User: The target is large ribosomal subunit protein eL22: MAPVKSKKASKKKSTLTFNIDCTHPVEDGIMKVDDLKNFLLSKIKVNNKLNNLDQITLEAAKNKISLVSEKPFSKRYLKYLTKKYLKKNNLRDWLRVVASSHTDYELRYFQINNDDDEENDDNE

The starting minibinder is: SLKSLIRKARHTIRILRMMIRTYEKLEKEVEEGDGDSEESKEKKSEMKQTEEYIEIMLKKLEKLIKEIFRAMAAQ

In silico complex, binder last:
Amino acid sequence: MAPVKSKKASKKKSTLTFNIDCTHPVEDGIMKVDDLKNFLLSKIKVNNKLNNLDQITLEAAKNKISLVSEKPFSKRYLKYLTKKYLKKNNLRDWLRVVASSHTDYELRYFQINNDDDEENDDNE
Amino acid sequence: SLKSLIRKARHTIRILRMMIRTYEKLEKEVEEGDGDSEESKEKKSEMKQTEEYIEIMLKKLEKLIKEIFRAMAAQ
């Protein structure tokens, strides 16, 4: 018999947090953050039939989705699912999923993000 | 501020133009295509949803225009 390995809880706490900022489309009224949350929950549940589901938390607050994972979770998988949601709701023609940081995504309109049309404040 | 309201209205108009362009493209494709195909039915459903988005943005624009007039009257 191999020596009994004395393992204390060898699992180090590793918490990943990812966010999706939906401010623009939600404030415009063409998207509801809870609808995206429910979509993500249904898709993640289908992929994770095992015990890992209770280690992933999705919260919708204000105009942002926050995903908290106690296990390794792919930021790119979150982007993929978010794009799938936009296509299902016919929003892809004017909305894109853009990485705003290492942990965050933002939903941006095409021309607003690529058009440096800042208002000139010289009218006085 | 009035300048912020005008900027928001301009952004709303740009989004509306994209949505209307999408709606018109779909309408043309449905008219030119086989009306009974699965693709045509999917485009008609997309048109209906796009029309709903356009209605939402038009109501937002109407509200912004009222706020702009209110802000102009207060000057």
């Amino acid at each position: 018999m191999a020596p009994v390995k004395s393992k204390k809880a060898s699992k180090k706490k590793s918490t990943l947090t990812f966010n999706i900022d939906c401010t623009h489309p939600v404030e415009d009224g063409i998207m509801k953050v809870d609808d995206l949350k429910n979509f993500l929950l249904s898709k993640i549940k289908v992929n994770n039939k095992l015990n890992n589901l209770d280690q992933i938390t999705l919260e919708a607050a204000k105009n942002k989705i926050s995903l908290v994972s106690e296990k390794p979770f792919s930021k790119r998988y979150l982007k993929y699912l978010t794009k799938k949601y936009l296509k299902k709701n016919n929003l892809r023609d004017w909305l894109r999923v853009v990485a705003s940081s290492h942990t965050d995504y933002e939903l941006r309109y095409f021309q607003i993000n690529n058009d440096d049309d800042e208002e000139n404040d010289d009218n006085e | 501020s009035l300048k912020s309201l005008i900027r928001k209205a301009r952004h709303t108009i740009r989004i509306l133009r994209m949505m209307i362009r999408t709606y018109e493209k779909l309408e043309k494709e449905v008219e030119e295509g086989d009306g009974d195909s699965e693709e045509s039915k999917e485009k008609k459903s997309e048109m209906k949803q796009t029309e709903e988005y356009i209605e939402i943005m038009l109501k937002k624009l109407e509200k912004l225009i009222k706020e702009i007039f209110r802000a102009m009257a207060a000057q």

Advisor: All structures and binding effects discussed here are computed predictions, not measurements.

User: What do Y53F, M57F and K59E do to the binder?

Advisor: Tyr53 contacts target Ile30, Leu91 and Trp94 and hydrogen-bonds to the target's Asn89 backbone. Met57 meets target Asp28 and Ile30, while Lys59 has no steady partner. The variant is a much poorer predicted binder. Both phenylalanines keep the packing, but the hydrogen bond disappears with the hydroxyl, which may contribute.

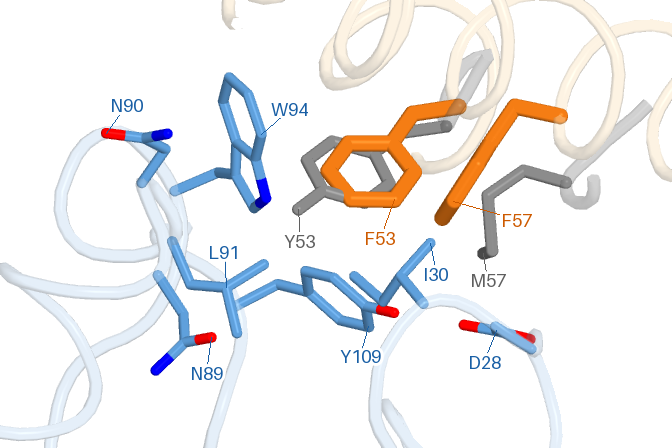
Y53F and M57F near target Ile30, Asn89 and Trp94, with old side chains gray, new ones orange and target residues blue. In every panel, a dashed line is a polar contact in that particular model; the description keeps to bonds found in a majority of the models.

User: What about K3S, R14S and Y53L?

Advisor: Lys3 lacks a steady partner, Arg14 forms salt bridges with target Asp115 and Asp117, and Tyr53 covers the target's hydrophobic patch. The calculation strongly disfavors this variant. The binder shifts, the bridges vanish, and Leu53 loses target Leu91 and Asn89. Either loss could matter.

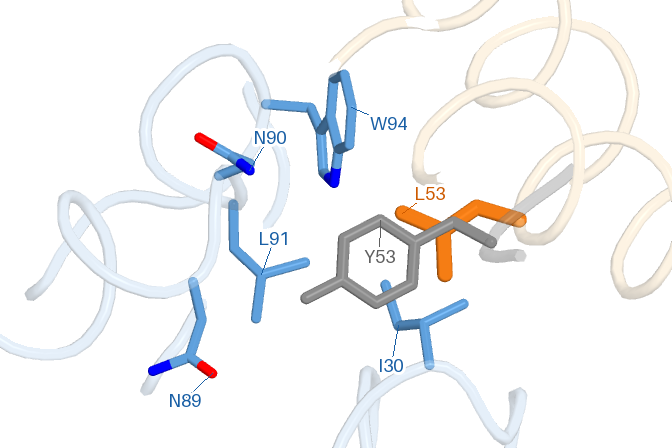
Y53L near target Ile30, Leu91 and Trp94.

User: And H11Y, T50Y, Y53M and K60Y?

Advisor: His11 touches target Ile112, Thr50 grazes target Trp94, Tyr53 covers the patch, and Lys60 pairs with target Asp28. Predicted binding is far weaker. No reliable placement emerges, so contacts cannot explain why.

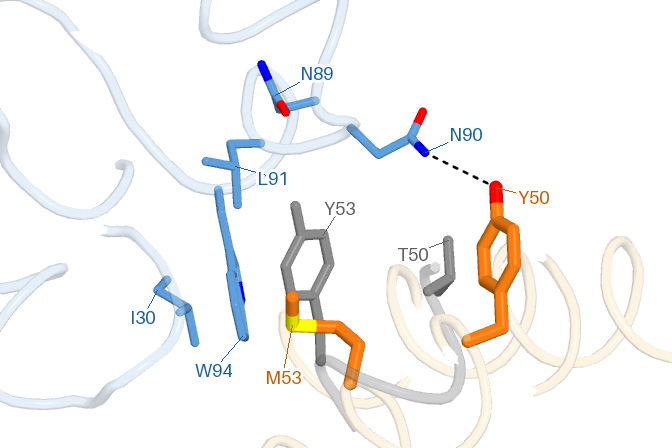
Y53M and T50Y near target Asn90 and Trp94.

User: How about K3R, K48A, E51K and E67Q?

Advisor: None of the original residues steadily touches the target. Predicted binding is essentially unchanged, and the starting design remains the incumbent. Arg3 only brushes target Glu124, so these positions probably contribute little.

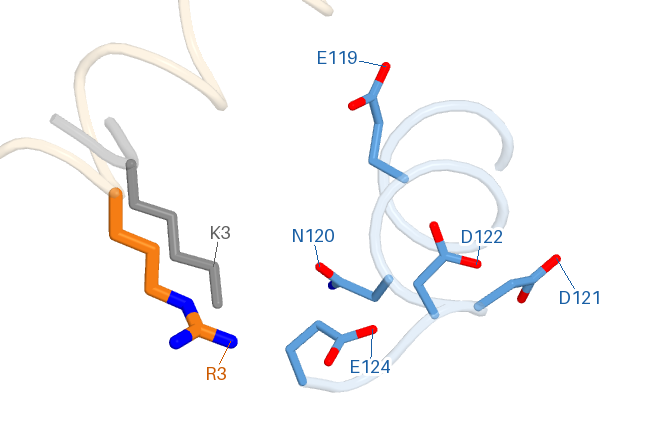
K3R near target Asp122 and Glu124.

User: What follows from R7Q, H11F and I15E?

Advisor: On the first helix, Arg7 has no steady partner, while His11 and Ile15 meet target Ile112 and Tyr109, respectively. The variant is strongly disfavored by the calculation. Its placement is uncertain, though burying a charge at position 15 could be costly.

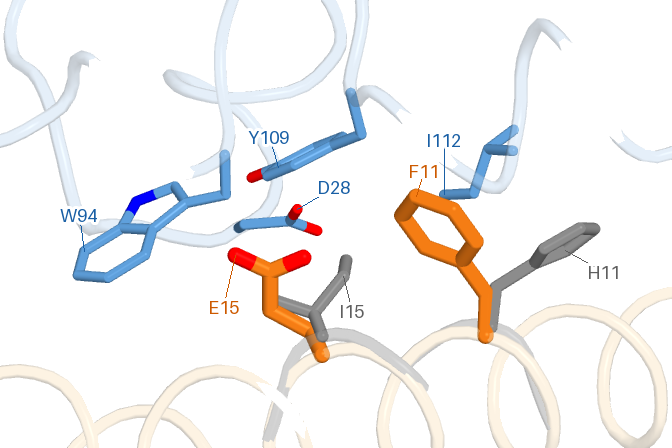
I15E and H11F overlaid on the incumbent's pose, near target Tyr109 and Ile112.

User: And K3Y, R14E and Q49L?

Advisor: Lys3 is unengaged, Arg14 bridges to target Asp115 and Asp117, and Gln49 touches target Asn89 and hydrogen-bonds to target Asn90. This is a poorer predicted binder. Glu14 loses the bridges, and Leu49 touches both asparagines without hydrogen bonding. New bonds from binder Glu46 and Thr50 to target Asn90 apparently fail to compensate.

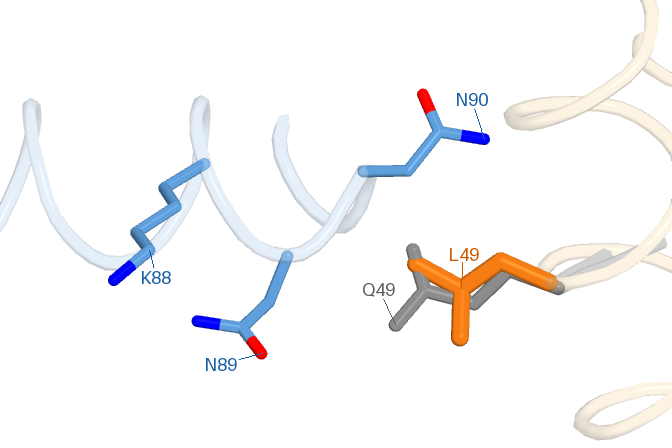
Q49L near target Asn89 and Asn90.

User: What about H11F, M19H, Q49M and I56V?

Advisor: His11 meets target Ile112, Met19 target Ile30 and Trp94, Gln49 the target asparagines, and Ile56 target Gly29. The variant is predicted to bind far more weakly. Without a dependable model of the complex, the cause stays open.

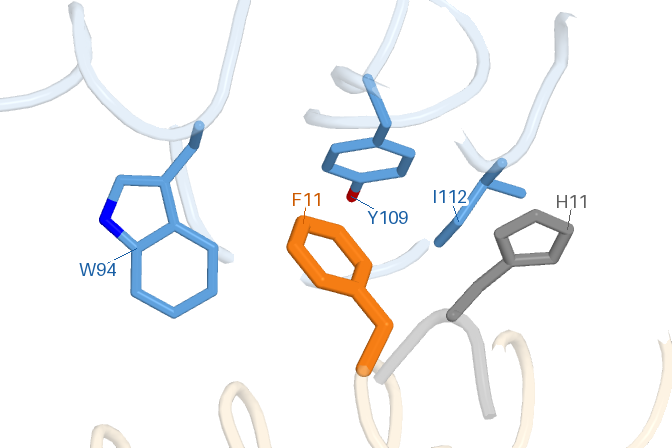
H11F near target Tyr109 and Ile112.

User: How do K3R, T22R and Y53V fare?

Advisor: Lys3 is unengaged, Thr22 hydrogen-bonds to target Asp93 and touches target Trp94, and Tyr53 covers the patch. The calculation heavily disfavors the combination. Its geometry is unresolved, but valine plausibly lacks the reach to replace tyrosine.

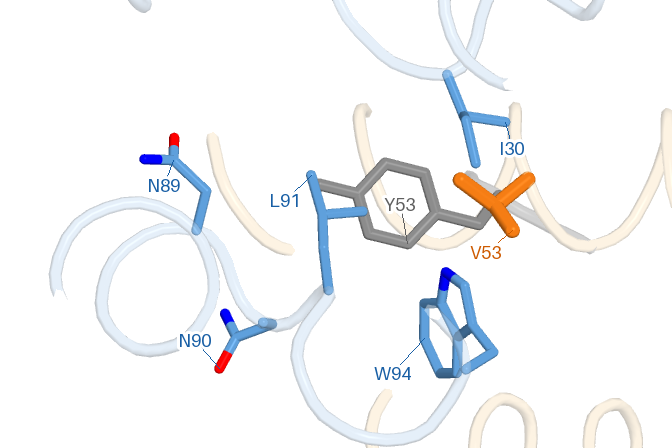
Y53V near target Ile30, Leu91 and Trp94.

User: And T22R with I56T and M57L?

Advisor: Thr22 engages target Asp93 and Trp94, while Ile56 and Met57 line the target stretch from Asp28 to Ile30. This is a much poorer predicted binder, with no trustworthy placement. Arginine may crowd position 22, although neither variant containing it isolates that mutation.

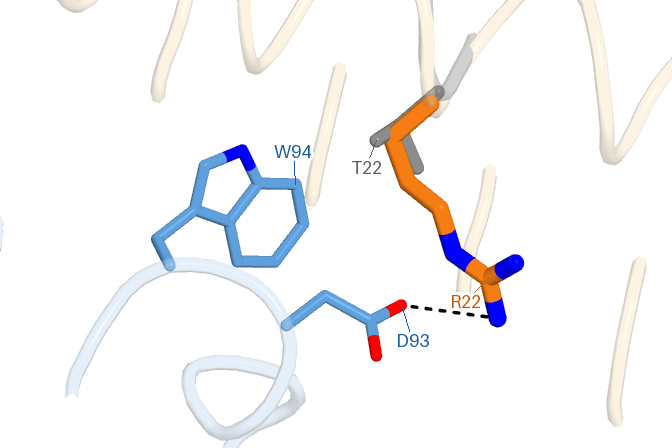
T22R near target Asp93 and Trp94.

User: What about H11R, R17D, K25R and E46Q?

Advisor: His11 touches target Ile112, and Arg17 and Lys25 lack steady partners. Glu46 rests against target Asn90, near the like charge of target Asp93. The variant is predicted to bind more tightly and becomes the incumbent. Arg11 contacts target Tyr109 and forms a salt bridge with target Asp28, while Arg25 bridges to target Asp93. Gln46 keeps its contact without the charge, and Asp17 is unengaged. Better charge matching is the likely reason, though no single mutation can take the credit.

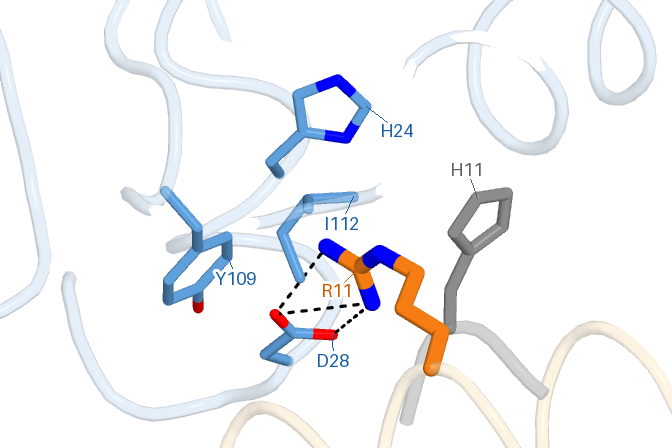
H11R near target Asp28 and Tyr109.

User: What do K3F, Q46W and Q49R do?

Advisor: Lys3 is unengaged, while Gln46 and Gln49 meet target Asn90, the latter through a hydrogen bond. Predicted binding is much weaker than the incumbent's. Trp46 makes a backbone hydrogen bond with target Asn90, and Arg49 bonds to target Asn89 instead. These contacts do not readily explain so large a drop.

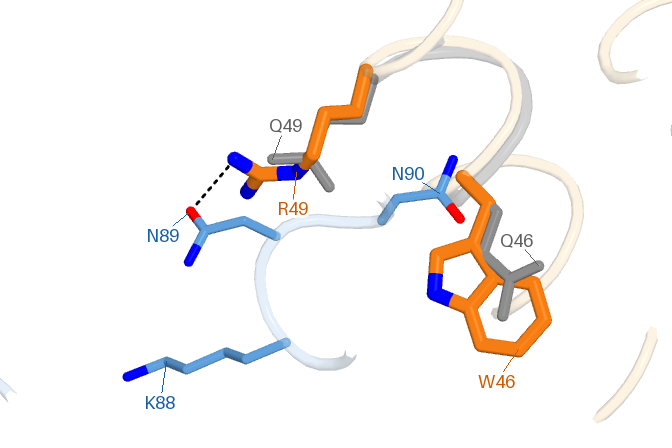
Q49R and Q46W near target Lys88, Asn89 and Asn90.

User: And K8E, T50V and E52V?

Advisor: Thr50 lies against target Trp94, whereas Lys8 and Glu52 lack steady partners. The calculation favors this variant, making it the incumbent. Val50 keeps the tryptophan contact, Val52 is unengaged, and Glu8 sits near the like charge of target Asp28. Binder Met18 and Tyr53 gain contacts with target Ile112 and Asn90, respectively. Nonpolar valine may suit the tryptophan ring better, but its effect is not isolated.

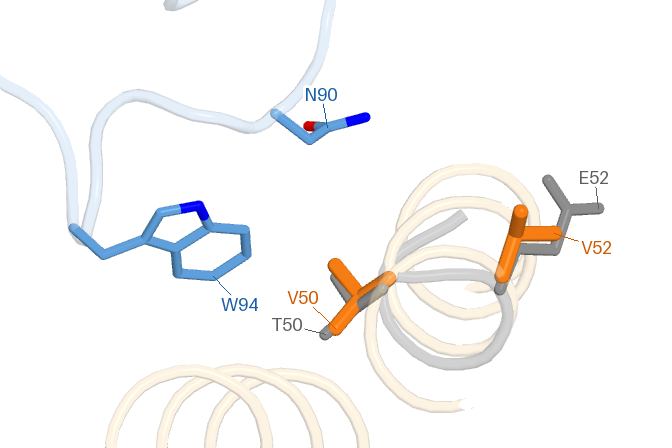
T50V and E52V, shown with target Asn90 and Trp94.

User: How about I15R, Q46E and V50A?

Advisor: Ile15 touches target Tyr109 and Ile112, Gln46 target Asn90, and Val50 target Trp94. This variant is a poorer predicted binder. Arg15 bridges to target Asp28 while Arg11 loses that bridge, Glu46 keeps its contact, and Ala50 loses the tryptophan. The design seems to give up packing merely to exchange salt bridges.

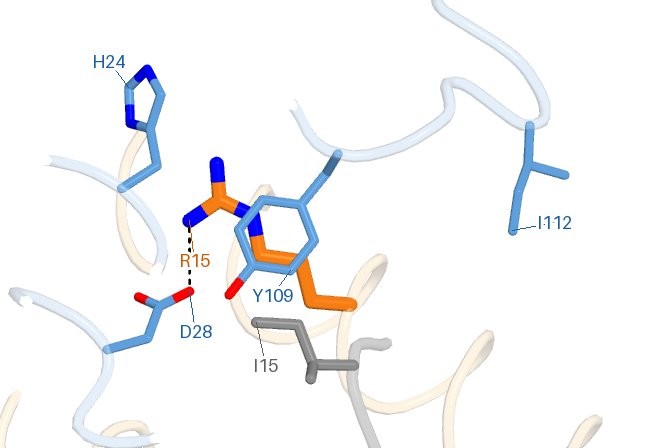
I15R near target Asp28 and Tyr109.

User: What happens with E8R, R11V, M19I and T22H?

Advisor: Glu8 and Arg11 neighbor target Asp28, Met19 spans target Ile30 and Trp94, and Thr22 bonds to target Asp93. The calculation strongly disfavors the variant. The binder shifts, Val11 cannot form the salt bridge, Ile19 retains only the tryptophan, and His22 bonds to target Asn90 instead. Losing several anchors together probably explains it.

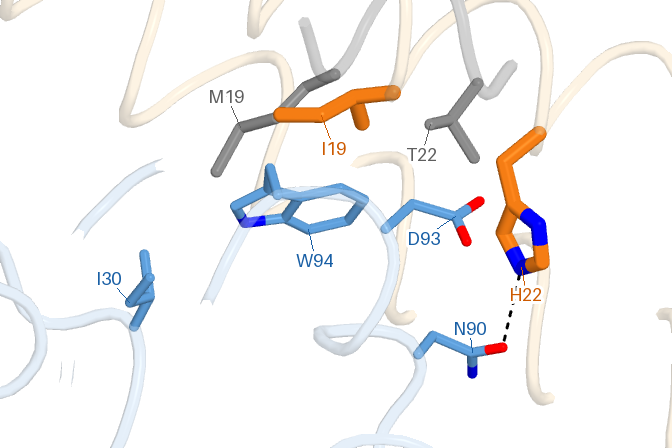
T22H and M19I near target Asn90, Asp93 and Trp94.

User: And I15V, M18I and R25E?

Advisor: Ile15 meets target Tyr109 and Ile112, Met18 target Trp94, Phe110 and Ile112, and Arg25 target Asp93. The variant is predicted to bind more weakly. Val15 and Ile18 both touch the tryptophan, but neither reaches target Phe110 or Ile112, and Glu25 loses the bridge. Shorter reach and reversed charge may both contribute.

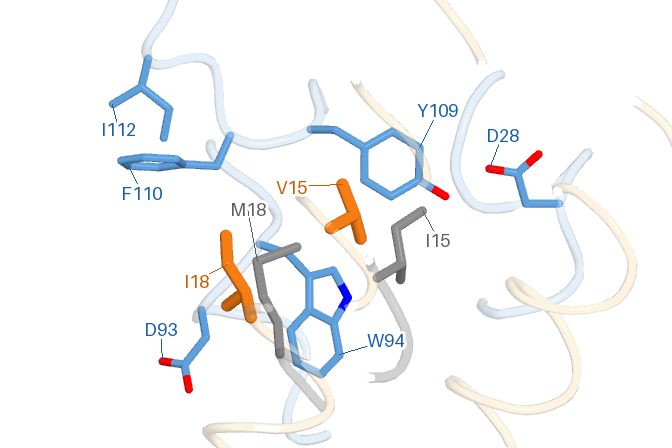
M18I and I15V near target Trp94, Tyr109 and Ile112.

User: What about R11K, I15Y, T22N and Q49T?

Advisor: Arg11, Thr22 and Gln49 make polar links to target Asp28, Asp93 and Asn90, respectively, and Ile15 adjoins target Tyr109 and Ile112. This is a far poorer predicted binder. It cannot be placed reliably, leaving the cause unclear.

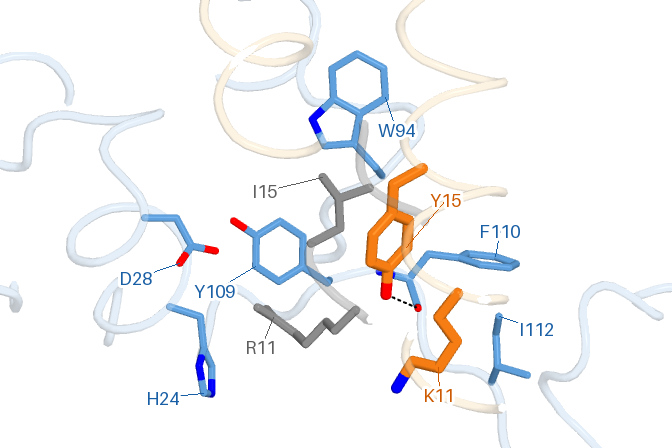
I15Y and R11K near target Asp28 and Tyr109.

User: How do E8D, M18E and Y53R fare?

Advisor: Glu8 lies near target Asp28, while Met18 and Tyr53 cover hydrophobic surface around target Trp94. The calculation heavily disfavors this variant. No dependable arrangement emerges, but charges probably suit that surface badly.

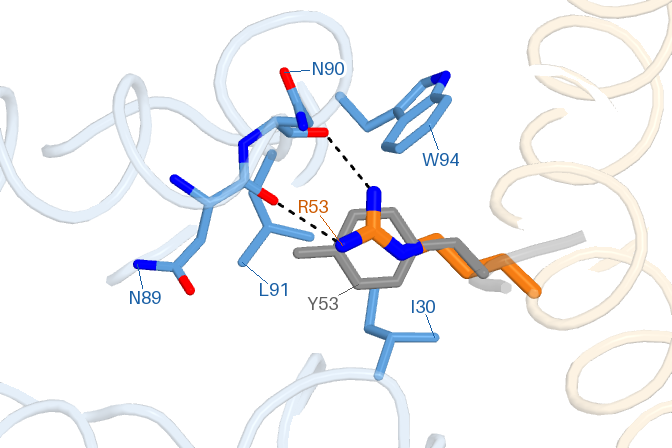
Y53R near target Ile30, Leu91 and Trp94.

User: And M18F, Q49D, M57W and K60V?

Advisor: Met18 touches target Trp94, Phe110 and Ile112, Gln49 bonds to target Asn90, and Met57 and Lys60 engage target Asp28. Predicted binding is much weaker. The new contacts are uncertain, so crowding and lost polar links are only possibilities.

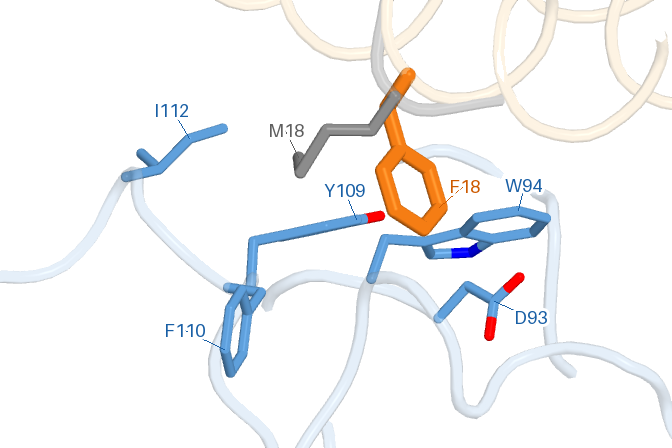
M18F overlaid on the incumbent's pose, near target Trp94 and Phe110.

User: Which design comes out best overall?

Advisor: The incumbent carrying K8E, H11R, R17D, K25R, E46Q, T50V and E52V is a better predicted binder than the start, with a confidently modelled interface. Its sequence is: SLKSLIREARRTIRILDMMIRTYERLEKEVEEGDGDSEESKEKKSQMKQVEVYIEIMLKKLEKLIKEIFRAMAAQ

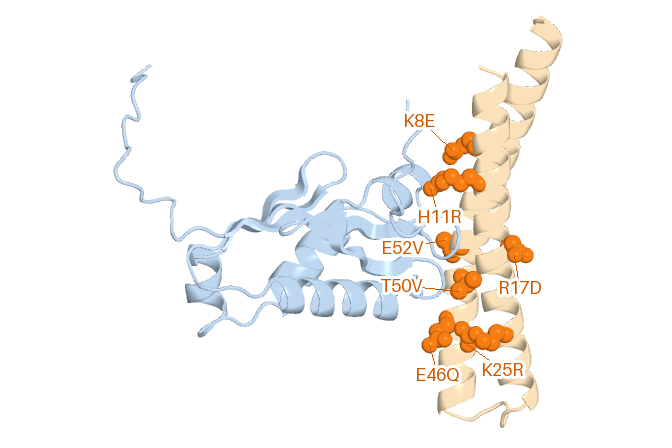
The final complex, with the target pale blue, the binder pale orange and side chains differing from the start as orange spheres.

User: What does this target want from a binder?

Advisor: The predictions favor a hydrophobic center. Binder Met18, Met19, Val50 and Tyr53 surround target Trp94, Ile15 meets target Tyr109 and Ile112, and Ile56 and Met57 cover target Gly29 and Ile30. Tyr53 also supplies a hydrogen bond to the target backbone.

Around that center, they favor positive charges facing the target's acids: binder Arg11 and Lys60 at target Asp28, and Arg25 at target Asp93. Small, polar Thr22 suits target Asp93, and neutral Gln46 and Gln49 suit target Asn90.

They argue against charging or shortening the hydrophobic side chains, replacing Tyr53 or Gln49, enlarging Thr22, or putting acids at binder positions 14 and 25. Because the mutations always come in groups, each preference remains an inference.